Biochemist: The target is a YbaB/EbfC family DNA-binding protein from Microbacteriaceae: MFTDADEAIARVEDDVRRAQGRAQRMSRLQEAAAAARGVGRGREVVVQVDQTGELVDLRIADAALSRGGAGVARLVLESMRMARTDLRRNLLAAASEILGDDDPVLGGLRAQLEADATAR

The starting binder is this nanobody, numbered sequentially along its chain: QVKLQESGGGLVQPGESLTLSCAVSVRLSFVLVSGWYRQAPGKQREMVASIDFVDNTVYLDSVKGRFTVSRDNTKNTVKLQMNSLKPEDTAIYYCNALILRGLRLALYWGQGTQVTVSS

Structure prediction before any mutation:
């Protein structure tokens, strides 16, 4: 047999857990975002970008040099796009793991990352 | 260059009210989640209230019913209305915001505003 007081206590305890859990999940997401990287792997060019999408490592195989300067530049640009796409994917994966698929924050993050990618 | 600035703190008597404001230097549409935290001397910082981009709110149990968090998209502010203040609410209050701009997802904090409730 349950009373209104027992139901109220359960709701209060659930609210406390939710408040503490949200703060903890936001902190974990900040840490995951700060550590996030993206990699773009072409056959002859590999690019790594940091958490802001900026280039932090670039490797060009000798085989790419036969394409000439314009060819290499194209491969680098393609690899940059791949690295940034990989970064978006990694951010969403971390957010999904930390927040859960039903959290509206995940939906907002996904929508804004998709809009950013399309605007490019 | 995202900046958060709290205002509205002060010294009040028990039972009185205060409204804290957090000015956000970017449009609130970039803010996924924002919240208010407090830290009393010798204690760990604790979350008091949070609000997400669809206006779902979460409150610390001891302030529920007395405090209300809200967003003002027109003024780019997040507010905390604090009613029925008690001495145990005395603390430095900080706002934060989880903001996505481009590919940078980061959590930003303000510098804090003092709230003192005395007898």
């Amino acid at each position: 047999m349950f009373t209104d007081a027992d139901e109220a206590i359960a709701r209060v305890e659930d609210d406390v857990r939710r408040a503490q859990g949200r703060a903890q999940r936001m902190s974990r997401l900040q840490e995951a975002a700060a550590a996030a990287r993206g990699v773009g792997r072409g056959r002859e060019v590999v690019v790594q970008v940091d958490q802001t999408g900026e280039l932090v490592d670039l490797r060009i195989a000798d085989a790419a040099l036969s394409r000439g300067g314009a060819g290499v530049a194209r491969l680098v640009l393609e690899s940059m796009r791949m690295a940034r796409t990989d970064l978006r994917r990694n951010l969403l994966a971390a957010a999904s793991e930390i927040l859960g698929d039903d959290d509206p924050v995940l939906g907002g993050l996904r929508a804004q990352l998709e809009a950013d990618a399309t605007a490019r | 260059q995202v900046k958060l600035q709290e205002s509205g703190g002060g010294l009040v008597q028990p039972g009185e009210s205060l409204t804290l404001s957090c000015a956000v230097s970017v449009r609130l549409s970039f803010v996924l989640v924002s919240g208010w935290y407090r830290q009393a001397p010798g204690k760990q910082r604790e979350m008091v209230a949070s609000i997400d981009f669809v206006d779902n709110t979460v409150y610390l149990d001891s302030v529920k019913g007395r405090f209300t968090v809200s967003r003002d998209n027109t003024k780019n502010t997040v507010k905390l209305q604090m009613n029925s203040l008690k001495p145990e609410d005395t603390a430095i209050y900080y706002c934060n915001a989880l903001i996505l701009r481009g590919l940078r997802l980061a959590l930003y904090w303000g510098q804090g505003t003092q709230v003192t409730v005395s007898s």

Structural biologist: All the structures and binding outcomes here are computer predictions, not measurements.

Biochemist: The first round combines L32K in CDR1 with L100N in CDR3. What do those leucines touch?

Structural biologist: L32 rests on the target's V105, G108 and L109, and L100 on its L109, Q112 and L113. The pair is predicted to be severely damaging, and no reliable binding pose emerges, so both leucines stay. Polar side chains probably suit this greasy patch poorly, though neither mutation can be blamed individually.

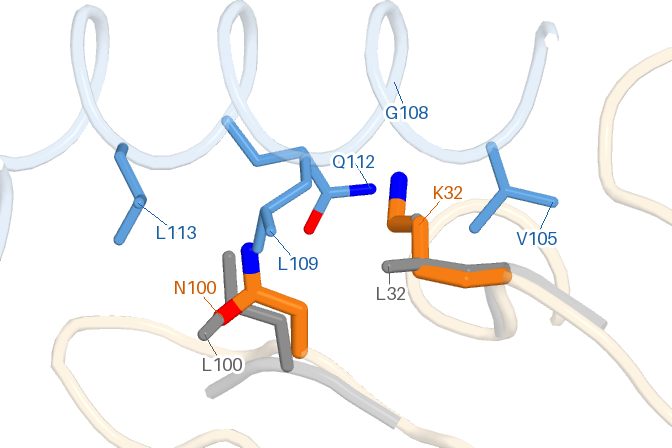
L32K and L100N are overlaid on the earlier pose near target V105, L109 and L113, with old side chains gray, new ones orange and target residues blue. The close-ups each come from a single predicted structure, whose polar contacts are dashed; some don't hold up in repeat predictions, and the text doesn't count them.

Biochemist: What about D52L in CDR2?

Structural biologist: D52 forms a salt bridge with the target's R22. Replacing it is predicted to be very damaging, leaving the binder without a convincing placement. Leucine cannot balance the arginine's charge, which may explain the loss. We keep D52.

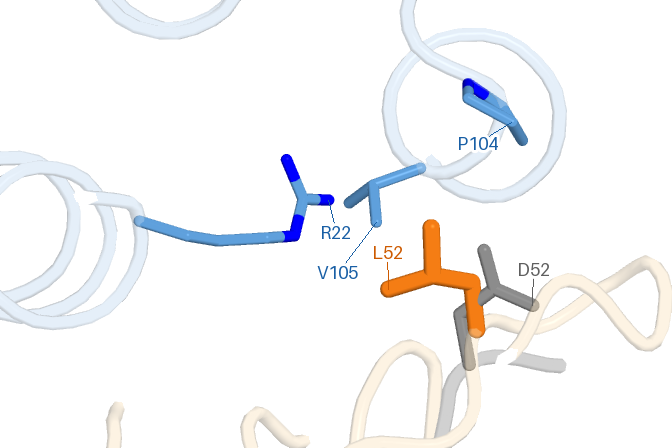
D52L is shown with target R22, P104 and V105.

Biochemist: And Y59F, also in CDR2?

Structural biologist: Y59 has no consistent contact with the target. Removing its hydroxyl is predicted to be advantageous, and F59 enters the running best. The phenylalanine makes no lasting contact either, so the contacts don't explain the gain.

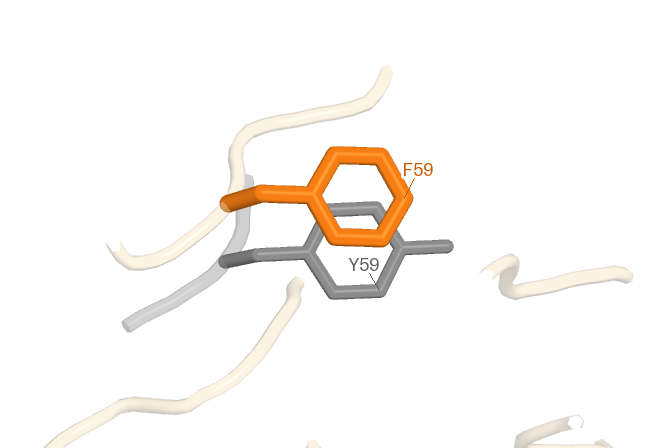
Y59F is shown with no target residue close enough to draw.

Biochemist: How does V58I in CDR2 fare together with R104N in CDR3?

Structural biologist: V58 only grazes the target's R22, while R104 lies against its T52. The combination is predicted to be advantageous, and both mutations carry forward. I58 now packs against R22 and N104 still meets T52, although the binder's L103 loses its contact there. Isoleucine's extra carbon may fill space along the arginine, but either mutation could be responsible.

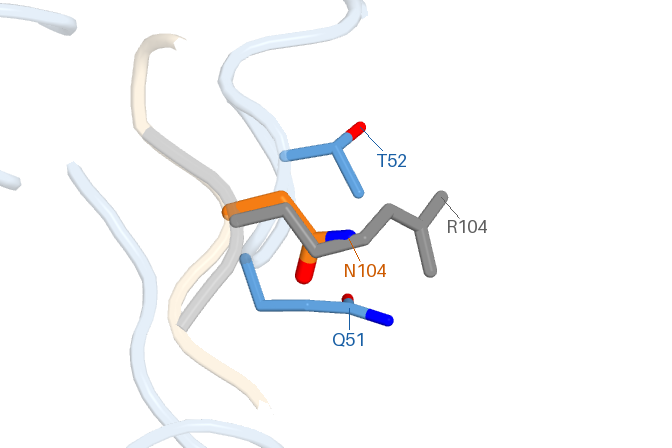
R104N is shown beside target Q51 and T52.

Biochemist: What happens with G102D in CDR3?

Structural biologist: G102 sits at the edge of the target's L113 and D116. Aspartate is predicted to be highly damaging, so glycine stays. D102 merely brushes target T52, and a new contact between binder M47 and target A19 doesn't compensate. The loop may need glycine's flexibility, or D116 may repel the added charge.

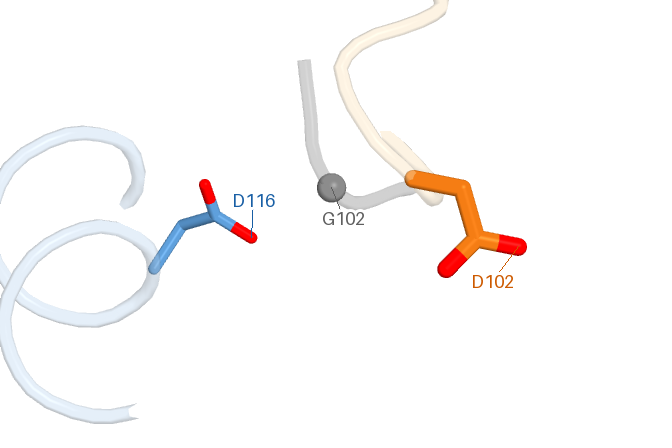
G102D is shown near target D116.

Biochemist: And next door, L103P?

Structural biologist: The binder's L103 nestles against target R84, L87 and R88. Proline is predicted to be severely damaging and is dropped. No dependable pose remains. Leucine probably packs against both L87 and the arginines' hydrocarbon stems, whereas proline is shorter and constrains the backbone.

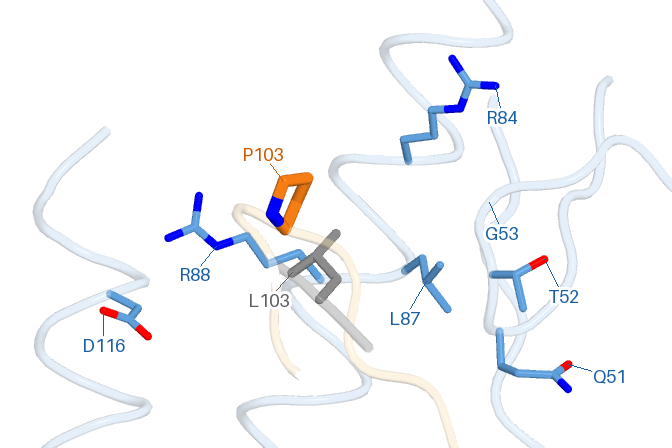
L103P is shown with target residues including R84, L87 and R88.

Biochemist: Further along CDR3, what do L105V and A106V do together?

Structural biologist: L105 contacts the target's L29, A33 and L109, while A106 has no regular partner. This round is predicted to be strongly damaging, and neither mutation is kept. V105 holds only target A33, and V106 skims Q30. The binder's L103 also trades target R84 for T52. I suspect valine at 105 is too short for that hydrophobic pocket, though this round cannot separate the two changes.

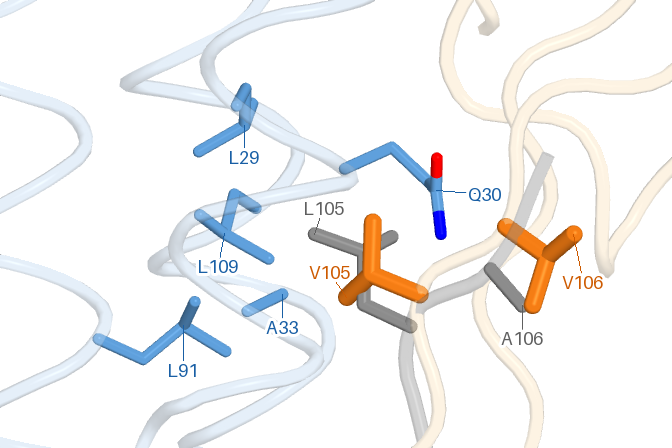
L105V and A106V are shown with target L29, Q30, A33, L91 and L109.

Biochemist: Back in CDR1, what about V33E?

Structural biologist: V33 leans on the target's M26 and V105. Glutamate is predicted to be highly advantageous and joins the running best. E33 forms a salt bridge with target R22 while still packing on M26. The binder's M47 gains contacts with target A19 and A23, and its I58 with R18, although its L32 leaves target V105. Glutamate likely suits this spot because its carbon stem covers the methionine while its charged tip reaches the arginine.

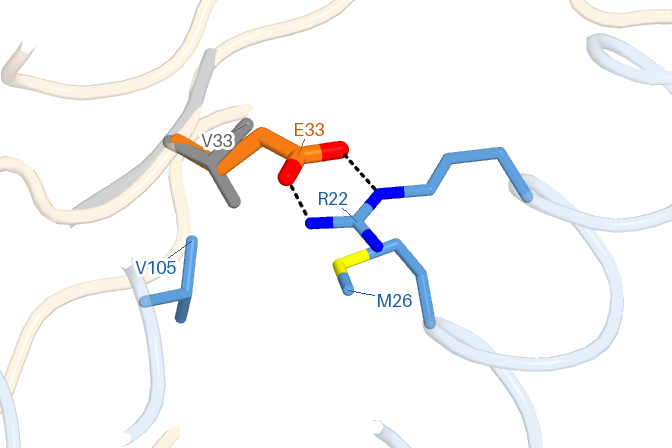
V33E is shown with target R22, M26 and V105.

Biochemist: How does L105Y do in CDR3?

Structural biologist: L105 now sits among target L29, A33, L91 and L109. Tyrosine is predicted to be very damaging, with no credible pose, so leucine remains. The pocket may be too tight for a ring and too nonpolar for a hydroxyl.

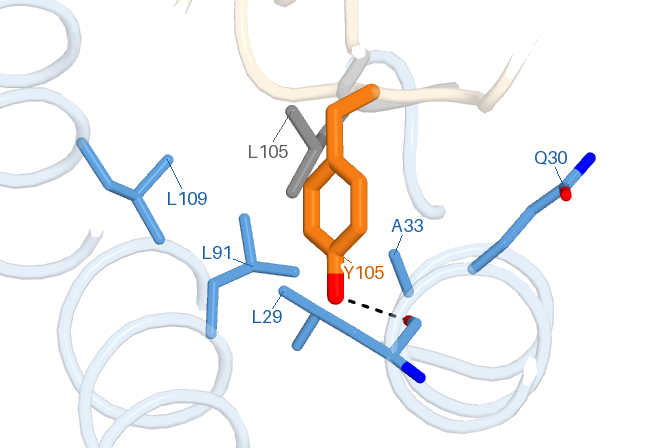
L105Y is shown among target L29, A33, L91 and L109.

Biochemist: And L32F in CDR1?

Structural biologist: L32 lies over the target's G108 and L109. Phenylalanine is predicted to be tolerated, with no real gain, so the running best is unchanged. F32 keeps both contacts and adds target Q112, while binder L105 loses target L91. This site seems to have room for a larger hydrophobic group.

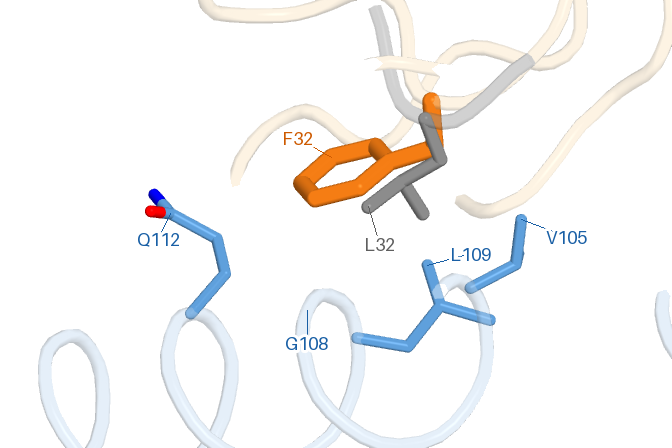
L32F is shown with target G108, L109 and Q112.

Biochemist: What comes of pairing G102L with L105P in CDR3?

Structural biologist: G102 lightly touches target L113 and D116, and L105 fills the pocket around L29 and L91. Together the mutations are predicted to be severely damaging, and both are discarded. L102 just reaches target T52, P105 retains only A33, and contacts shift across the other loops. An underfilled pocket or a stiffer loop could each contribute. Leucine is uncharged, so charge repulsion cannot explain this loss.

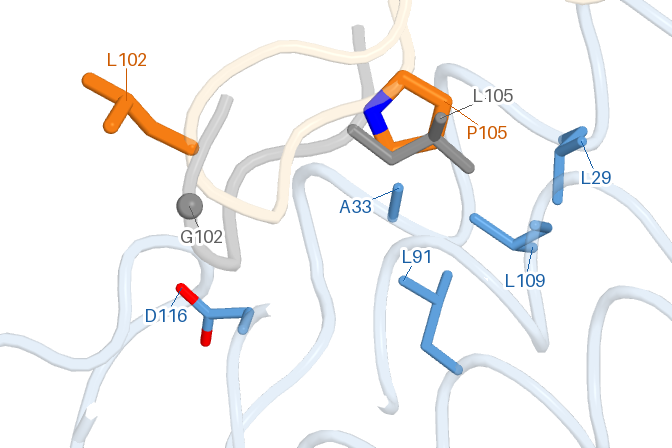
G102L and L105P are shown with target L29, A33, L91, L109 and D116.

Biochemist: What about F53H in CDR2?

Structural biologist: F53 covers the target's P104 and G108. Histidine is predicted to be tolerated, leaving things about level, and is not adopted. H53 still packs on P104 and hydrogen bonds to its backbone, but loses G108. The new bond may offset the reduced packing.

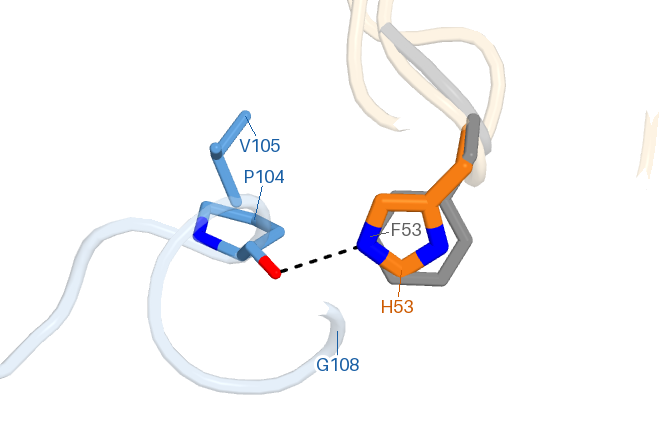
F53H is shown with target P104, V105 and G108.

Biochemist: And L103A in CDR3?

Structural biologist: That removes most of the side chain lying against target R84, L87 and R88. It is predicted to be heavily damaging, so L103 stays. Alanine makes only glancing contacts, including target L87, R88 and L91, and small gains elsewhere don't rescue it. Since alanine lacks proline's backbone constraint, leucine's bulk itself appears to matter.

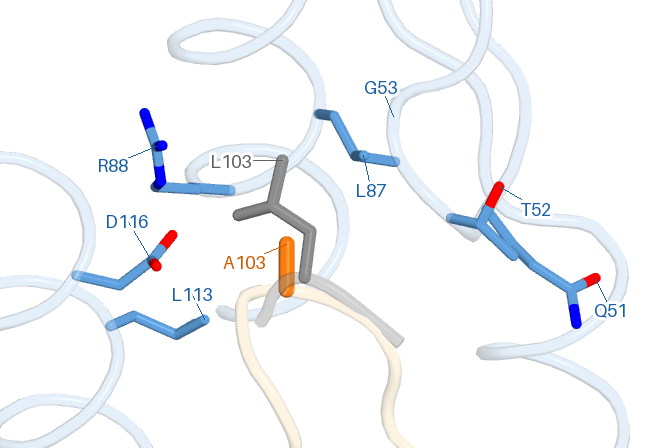
L103A is shown with target residues including L87, R88 and L113.

Biochemist: How do N104L and L107Y fare in the same loop?

Structural biologist: N104 hydrogen bonds to target Q51 and packs on T52. L107 rests on target M26 and Q30, with a backbone hydrogen bond to Q30. The pair is predicted to be damaging and is left behind. Both new residues pack against the same partners, but the two hydrogen bonds disappear, as does binder L98's contact with target L29. Those bonds plausibly help position the loop, though the blame can't be divided.

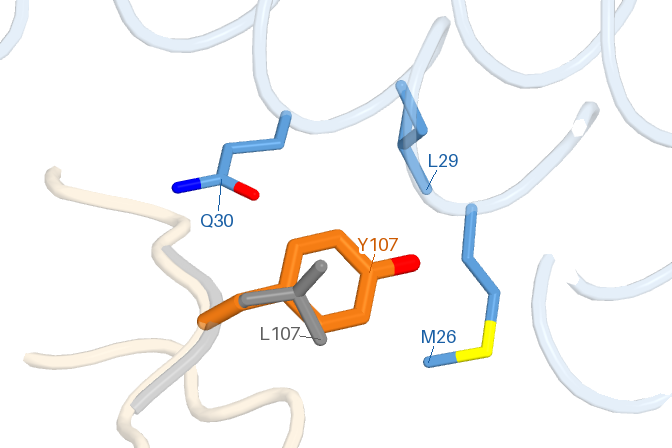
L107Y is shown with target M26, L29 and Q30.

Biochemist: What about E33L with the reversal F59Y?

Structural biologist: E33 has its salt bridge to target R22 and its contact with M26, while F59 barely reaches target A19. This combination is predicted to be strongly damaging, so E33 and F59 remain. L33 packs on R22 and M26 without the charge pairing, and Y59 still only grazes A19. Binder S50 gains a hydrogen bond to R22, while binder L98 loses target L29. The missing salt bridge is a likely cause, given V33E, but restoring tyrosine may also cost something.

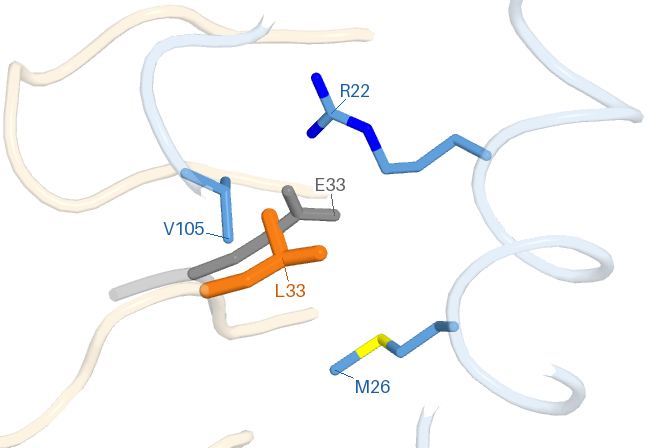
E33L is shown with target R22, M26 and V105.

Biochemist: And F53Y in CDR2?

Structural biologist: Again, F53 lies on target P104 and G108. Tyrosine is predicted to be tolerated, with essentially no change, and phenylalanine stays. Y53 preserves both contacts and hydrogen bonds to the backbones of both residues. Such bonds may only repay the cost of displacing water.

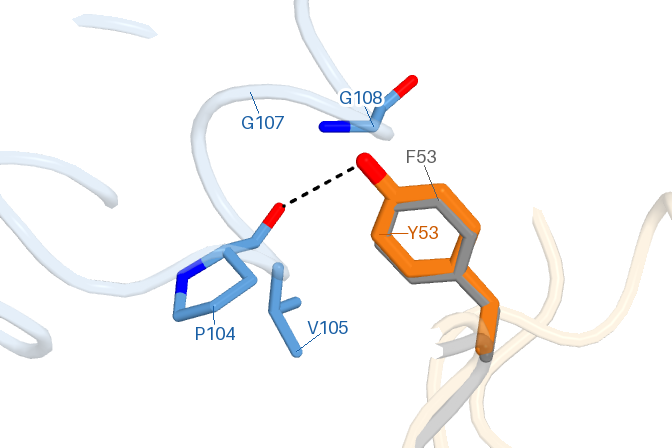
F53Y is shown with target P104, V105, G107 and G108.

Biochemist: What does A106V in CDR3 do alone?

Structural biologist: A106 has just a marginal contact with target Q30. Valine is predicted to be tolerated but neutral, and isn't kept. It touches Q30 just as lightly. That points to L105V as the main problem in the earlier pair, although the running best has changed since then.

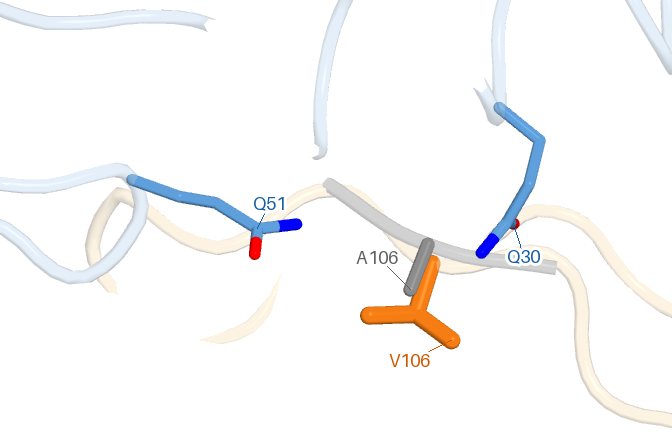
A106V is shown near target Q30 and Q51.

Biochemist: Which design comes out best overall?

Structural biologist: The one carrying V33E, V58I, Y59F and R104N, which has a confidently modelled interface and is predicted to bind far better than the start: QVKLQESGGGLVQPGESLTLSCAVSVRLSFVLESGWYRQAPGKQREMVASIDFVDNTIFLDSVKGRFTVSRDNTKNTVKLQMNSLKPEDTAIYYCNALILRGLNLALYWGQGTQVTVSS

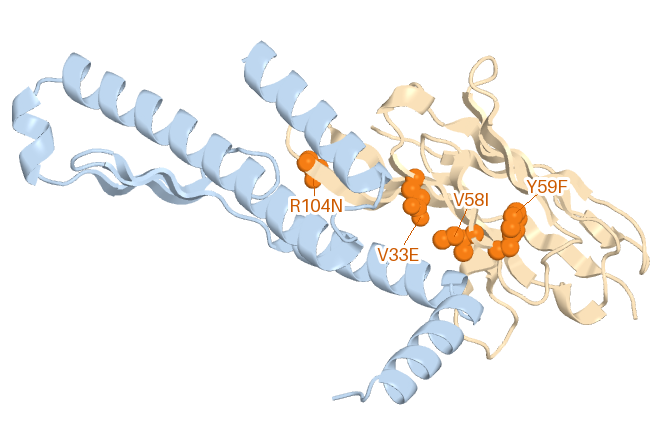
The final complex is shown with the target pale blue, the binder pale orange and the mutated side chains as orange spheres.

Biochemist: So what does this target want from a binder?

Structural biologist: The predictions favor well-fitted hydrophobic side chains in CDR3: L103 against target R84, L87 and R88, and L105 in the pocket of target L29, A33, L91 and L109. Binder positions 32 and 100 appear to suit nonpolar residues over the helix bearing target L109, though the evidence against polar ones comes from a paired change.

They also favor an acid that reaches target R22, supplied by binder E33, with I58 packing alongside that arginine. D52 matters in the starting design, but in the final model it sits near the target's like-charged D103, so its role there is uncertain. The binder's G102, F59 and the hydrogen bonds from N104 and L107 look worth preserving, while position 53 accepts several aromatic rings and 106 takes alanine or valine.

They disfavor shrinking the leucines at 103 or 105, putting tyrosine at 105 or proline at either site, replacing the glycine at 102, and exchanging the acids around target R22 for hydrophobic residues.